Biochemist: The target is an autophagy-related protein from Pentapetalae: MGKAKSFKDEFTFEQRLDEATDMLAKYPDRVPVIAEKYSRTDLPVLEKKKFLVPKDMSVGHFIHILSGRLRLAPGKALFVFVKDTLPQTSCLLNSVYETYKDEDGFLYMCYSSEKTFGGVATVL

The starting nanobody, numbered sequentially along its chain, is: QLQLVESGGGLVQAGGSLRLSCTASGSTYAMGWFRQGPGKEREFVAYIITRTGGIYYADSVKGRFTISRDNAKNTLYLQMNSLKSEDTAVYYCAAIPPTPRAPRVWGKGTRVTVSS

Structural biologist: All structures and binding effects here are computed rather than measured.

Biochemist: Does the binder swap Y56E enhance affinity over the start?

Structural biologist: No, predicted affinity is diminished. Binder Y56 rests against target L24, Y97, K101 and G105 and hydrogen-bonds to Y97. The variant cannot be placed reliably, but glutamate probably suffers from losing the ring and bringing negative charge near an acidic loop.

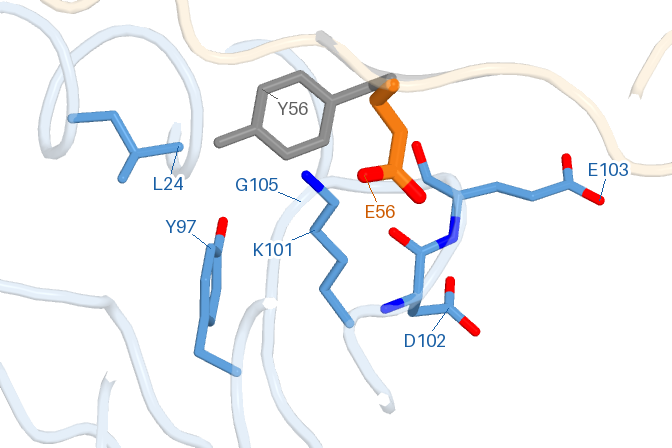
Y56E overlaid on the earlier pose near target L24, Y97 and K101, with the old side chain gray, the new orange and target residues blue. The close-ups each come from a single predicted structure, whose polar contacts are dashed; only those that persist from model to model count as bonds in the text.

Biochemist: Would I49G+T52S bind better or worse than the start?

Structural biologist: Worse, by prediction. Binder I49 lies against T21 and L24 on a target helix, and binder T52 meets target P28. The new pose is uncertain. Both swaps remove carbon that probably provides packing, though their effects can't be separated.

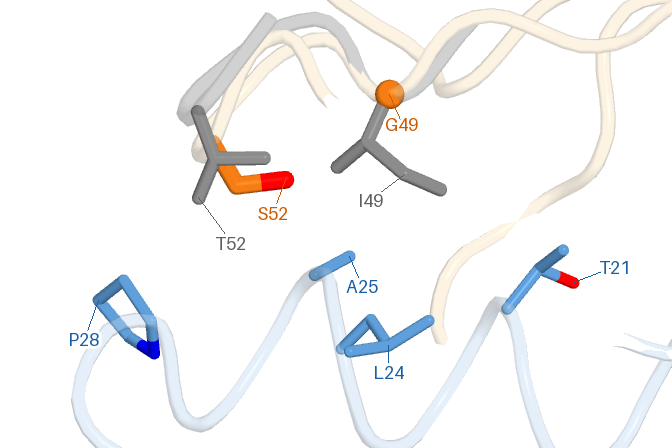
I49G+T52S overlaid on the earlier pose near target T21, L24 and P28.

Biochemist: How does I49F+Y56F alter the interaction?

Structural biologist: The modelled interaction is diminished, and no dependable pose emerges. Binder F56 lacks the hydroxyl for hydrogen bonding to target Y97, while F49 may crowd target T21 and L24. Either could be responsible.

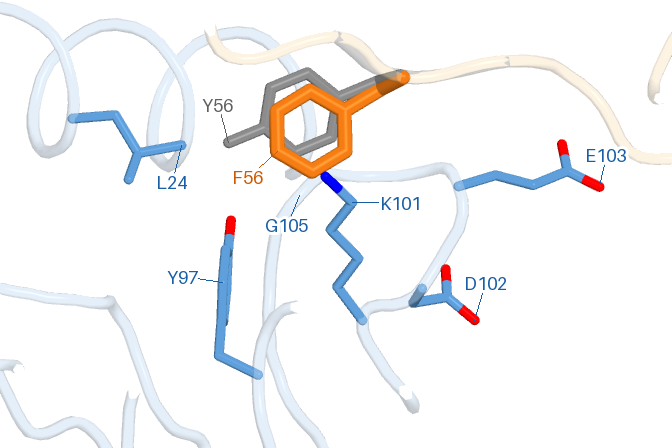
Y56F overlaid on the earlier pose near target L24, Y97 and K101.

Biochemist: Will R104E let the binder engage more strongly?

Structural biologist: No, less strongly, the prediction says. Binder R104 forms a salt bridge with target D18. The variant's placement is unclear, but reversing the charge presumably turns attraction into repulsion.

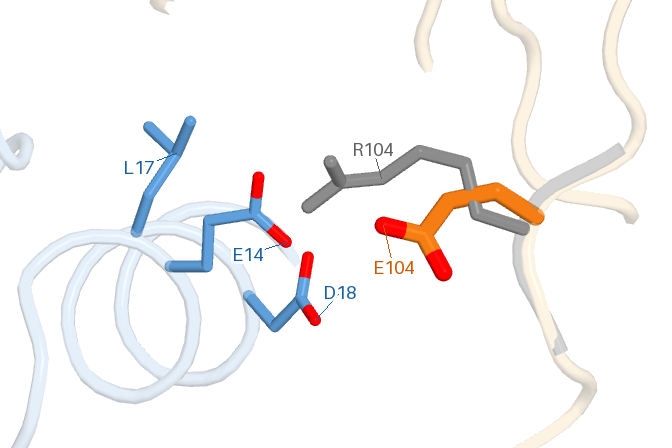
R104E overlaid on the earlier pose near target E14, L17 and D18.

Biochemist: Good or bad for binding: R51K?

Structural biologist: Neither, as modelled. Binder R51 leans on target P28, whereas lysine only grazes A25 and P28, suggesting that the arginine contact contributes little. The start remains the best design so far.

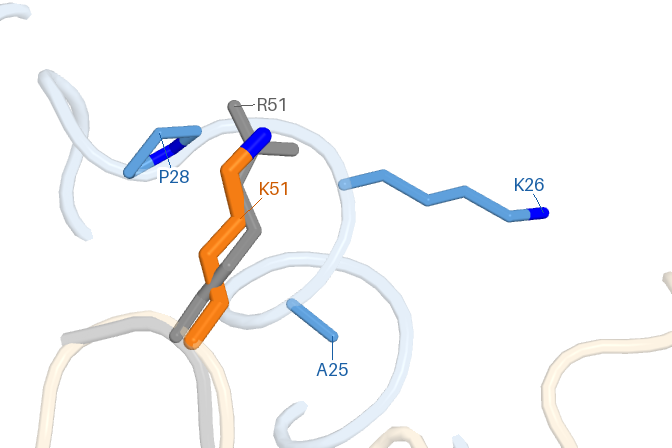
R51K near target A25, K26 and P28.

Biochemist: Does Y47W show enhanced affinity?

Structural biologist: Yes, predicted affinity is greatly enhanced, and the swap carries forward. Binder Y47 sat against target T21; tryptophan hydrogen-bonds to T21 and covers L17. Its larger ring and NH donor seem suited to a helix face with leucine beside threonine. Elsewhere, binder R104 gains packing and a salt bridge with target E14, while binder Y56 loses touch with target L24.

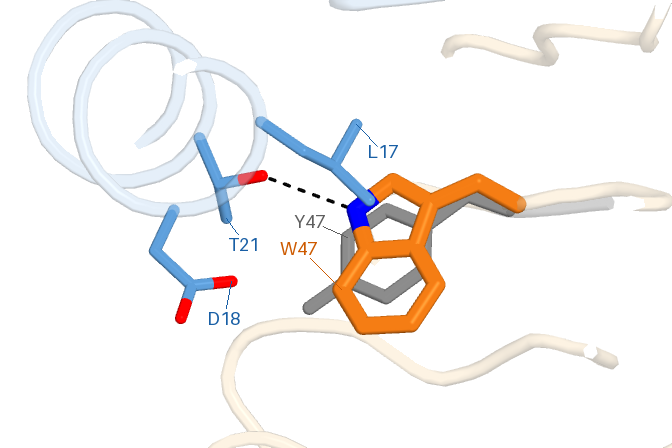
Y47W near target L17, D18 and T21.

Biochemist: Would W47R bind better or worse than the best design so far?

Structural biologist: Far worse, in the prediction, with no trustworthy pose. Arginine can donate hydrogen bonds, as tryptophan does to target T21, but its flexible, charged side chain is probably a poor cover for target L17.

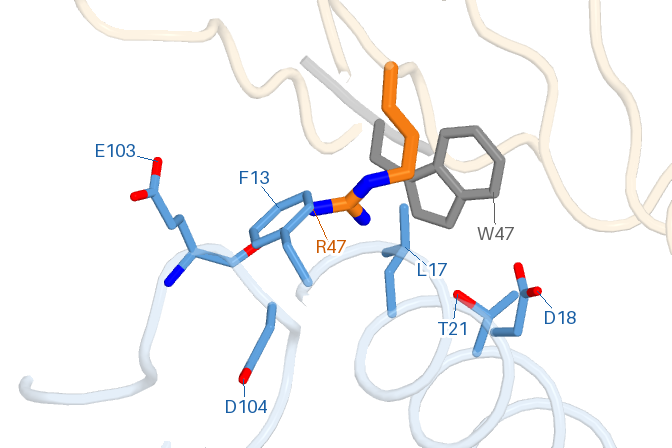
W47R near target L17, D18 and T21.

Biochemist: What does Y56H do to the interaction?

Structural biologist: The computed interaction is sharply diminished. Histidine still touches target K101 but loses the hydrogen bond to Y97 and the contact with G105. The smaller ring apparently cannot span that site.

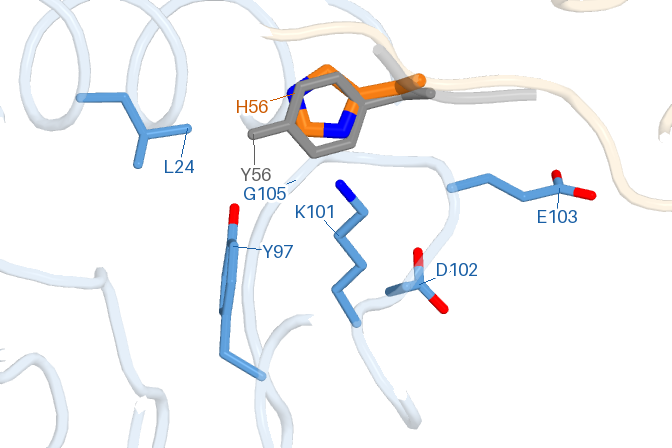
Y56H near target Y97, K101 and G105.

Biochemist: Will A30F let the binder engage more strongly?

Structural biologist: No, it is expected to engage far less strongly. Binder A30 just brushes target T21. The variant has no reliable placement, but there may simply be no room for a ring here.

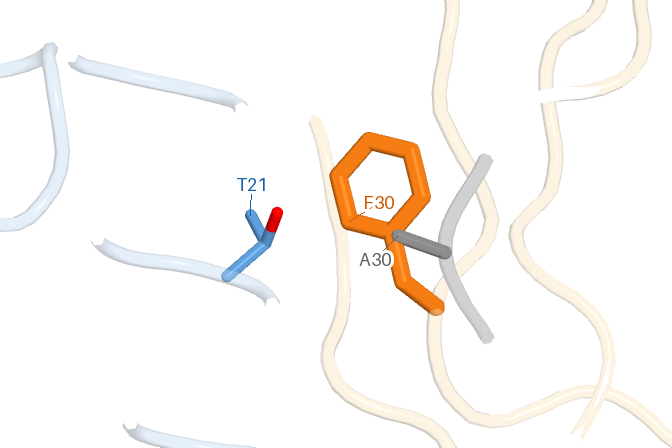
A30F near target T21.

Biochemist: Is I49S+Y56N good or bad for binding?

Structural biologist: Bad, as predicted, and the pose shifts. Binder S49 keeps contact with target T21 and adds a hydrogen bond to D22. Binder N56 leaves target Y97, K101 and G105 for L17 and T21, while binder W47 gains contacts with target E14 and D18, including a hydrogen bond to D18. However, binder F34 loses target L17, binder F44 loses target E103, and binder R42 loses its salt bridge to target E14. The gains apparently don't cover the losses.

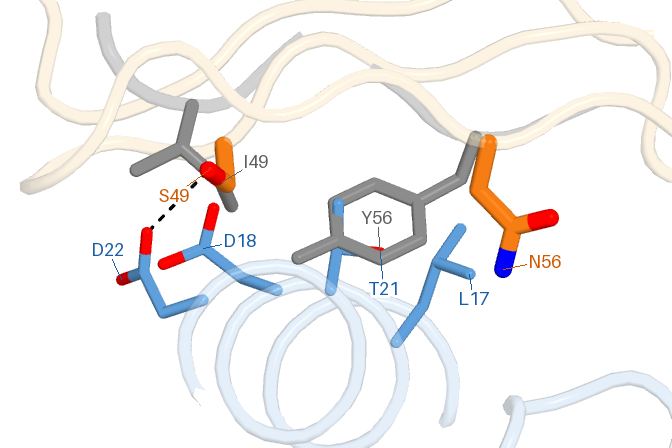
I49S+Y56N near target L17, T21 and D22, with the old binder overlaid on the new pose.

Biochemist: Does I49V+R104Y enhance affinity?

Structural biologist: No, predicted affinity is greatly diminished, and the pose is unresolved. Tyrosine cannot replace binder R104's salt bridges to target E14 and D18, and valine shortens the side chain facing target T21. Lost charge is a plausible cause, but this round doesn't isolate it.

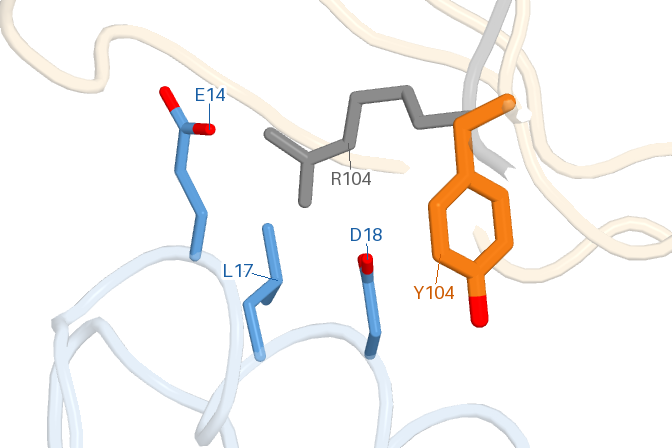
R104Y overlaid on the earlier pose near target E14, L17 and D18.

Biochemist: Would Y29W+Y56N bind better or worse?

Structural biologist: Neither; predicted binding is about the same, so the pair isn't kept. Binder Y29 only skimmed target D22, whereas tryptophan settles against A25. Binder N56 gives up target Y97 and G105 but stays against K101 and hydrogen-bonds to it. One swap may offset the other, or both may be tolerated.

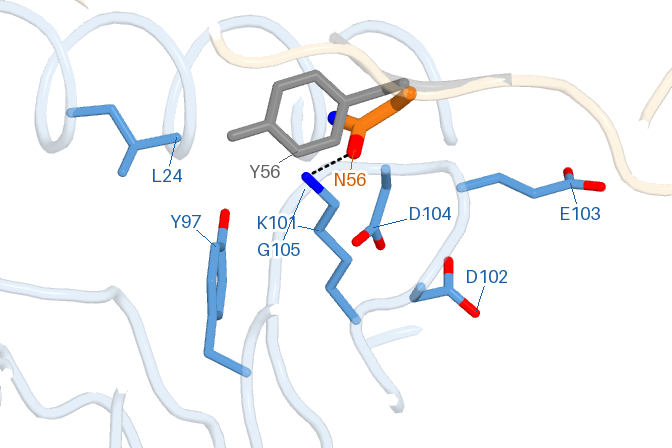
Y56N near target Y97, K101 and G105.

Biochemist: How does I55Y change the interaction?

Structural biologist: It is greatly diminished in the model. Either residue at binder position 55 makes the same backbone hydrogen bond to target K101, so the contacts don't explain the drop.

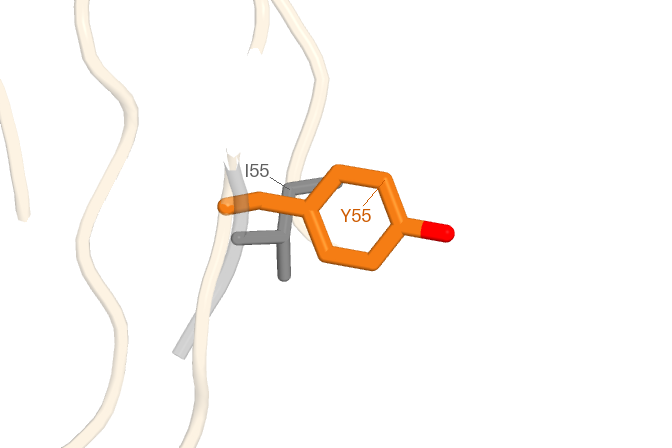
A close-up of I55Y on the binder.

Biochemist: Will Y29K+R51V let the binder engage more strongly?

Structural biologist: Yes, more strongly by prediction, and both swaps join the best design so far. Where tyrosine hardly reached target D22, binder K29 forms a salt bridge with it and lies along T21 and A25. Binder R51 had no persistent contact by this stage, while valine rests on target A25. Charge pairing and compact nonpolar packing could both help, but neither swap is tested alone.

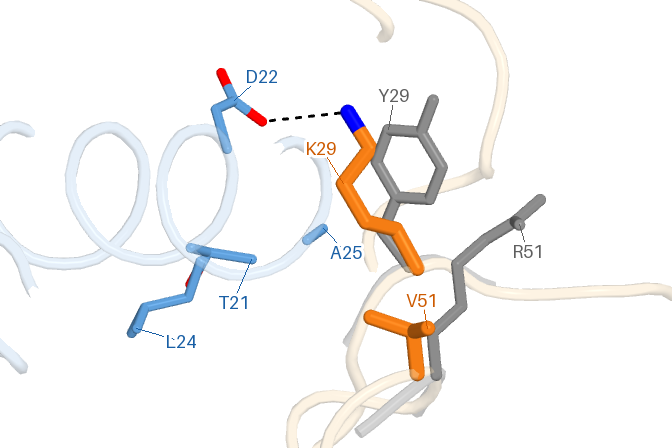
Y29K+R51V near target T21, D22 and A25.

Biochemist: Good or bad for binding: W47N?

Structural biologist: Very bad, as modelled, and the variant can't be positioned with confidence. Asparagine is probably too small and polar to cover target L17 while reaching T21 as tryptophan does.

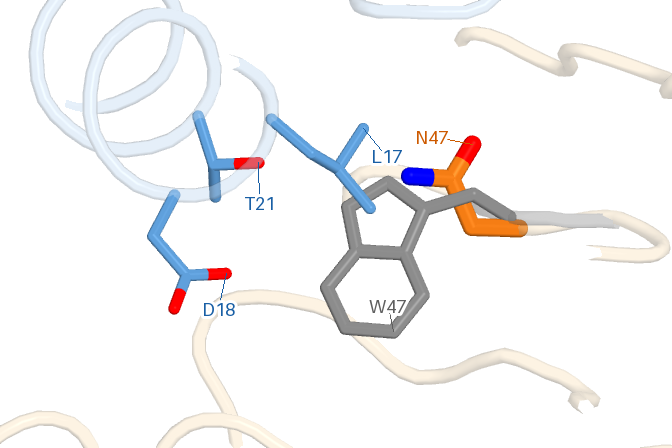
W47N overlaid on the earlier pose near target L17, D18 and T21.

Biochemist: Does I96K show enhanced affinity over the best design so far?

Structural biologist: Yes, predicted affinity is enhanced, and the swap is kept. Binder I96 touched target D18 and T21; lysine retains only D18. Positive charge may suit this acidic stretch, although no salt bridge appears, so the contacts alone don't account for the gain.

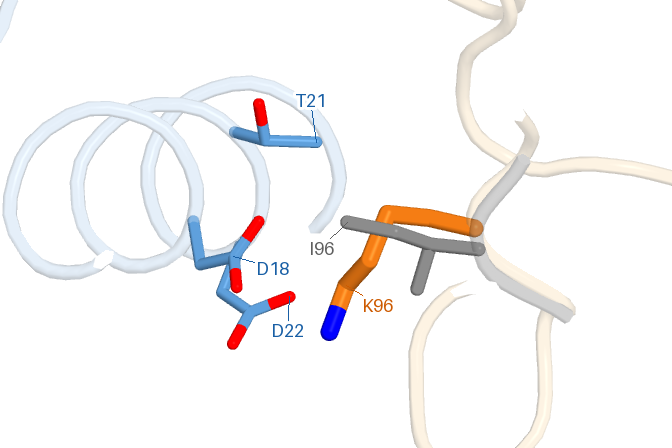
I96K near target D18, T21 and D22.

Biochemist: Which design ranks highest overall?

Structural biologist: The one carrying Y29K+Y47W+R51V+I96K, which has a confidently modelled interface and is predicted to bind far better than the start: QLQLVESGGGLVQAGGSLRLSCTASGSTKAMGWFRQGPGKEREFVAWIITVTGGIYYADSVKGRFTISRDNAKNTLYLQMNSLKSEDTAVYYCAAKPPTPRAPRVWGKGTRVTVSS

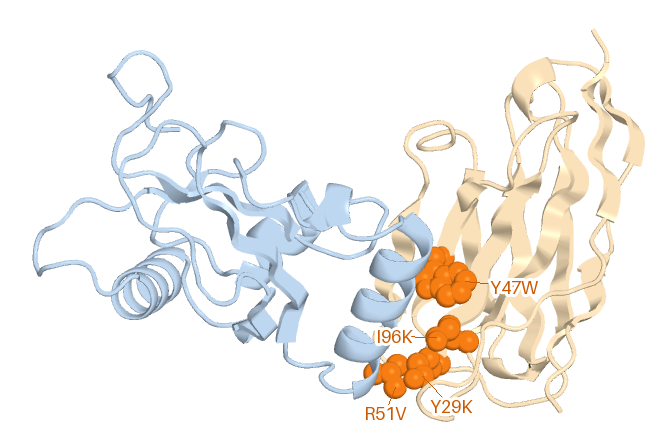
The whole final complex, with the target pale blue, the binder pale orange and the side chains changed from the start as orange spheres.

Biochemist: What does this target want from a binder?

Structural biologist: The predictions favor aromatic packing on the target helix, surrounded by positive charge. Tryptophan is the clear preference at binder position 47, covering target L17 and hydrogen-bonding to T21. Binder F34 and F44 also meet target L17, and binder I49 and T52 extend the packing toward target L24 and P28. Basic side chains face the helix's acids: binder R42 at target E14, R104 at E14 and D18, K96 at D18, and K29 at D22.

At the neighbouring target loop, the predictions favor keeping binder I55 and Y56, with the tyrosine hydrogen-bonded to target Y97, although N56 is tolerated alongside W29. Binder I55 and D59 add backbone hydrogen bonds to target K101 and E103. On the binder, the predictions disfavor arginine or asparagine at 47, glutamate at 56 or 104, histidine at 56, and bulky rings at 30 or 55. Every pair that replaces I49 also ranks lower, though that swap is never isolated.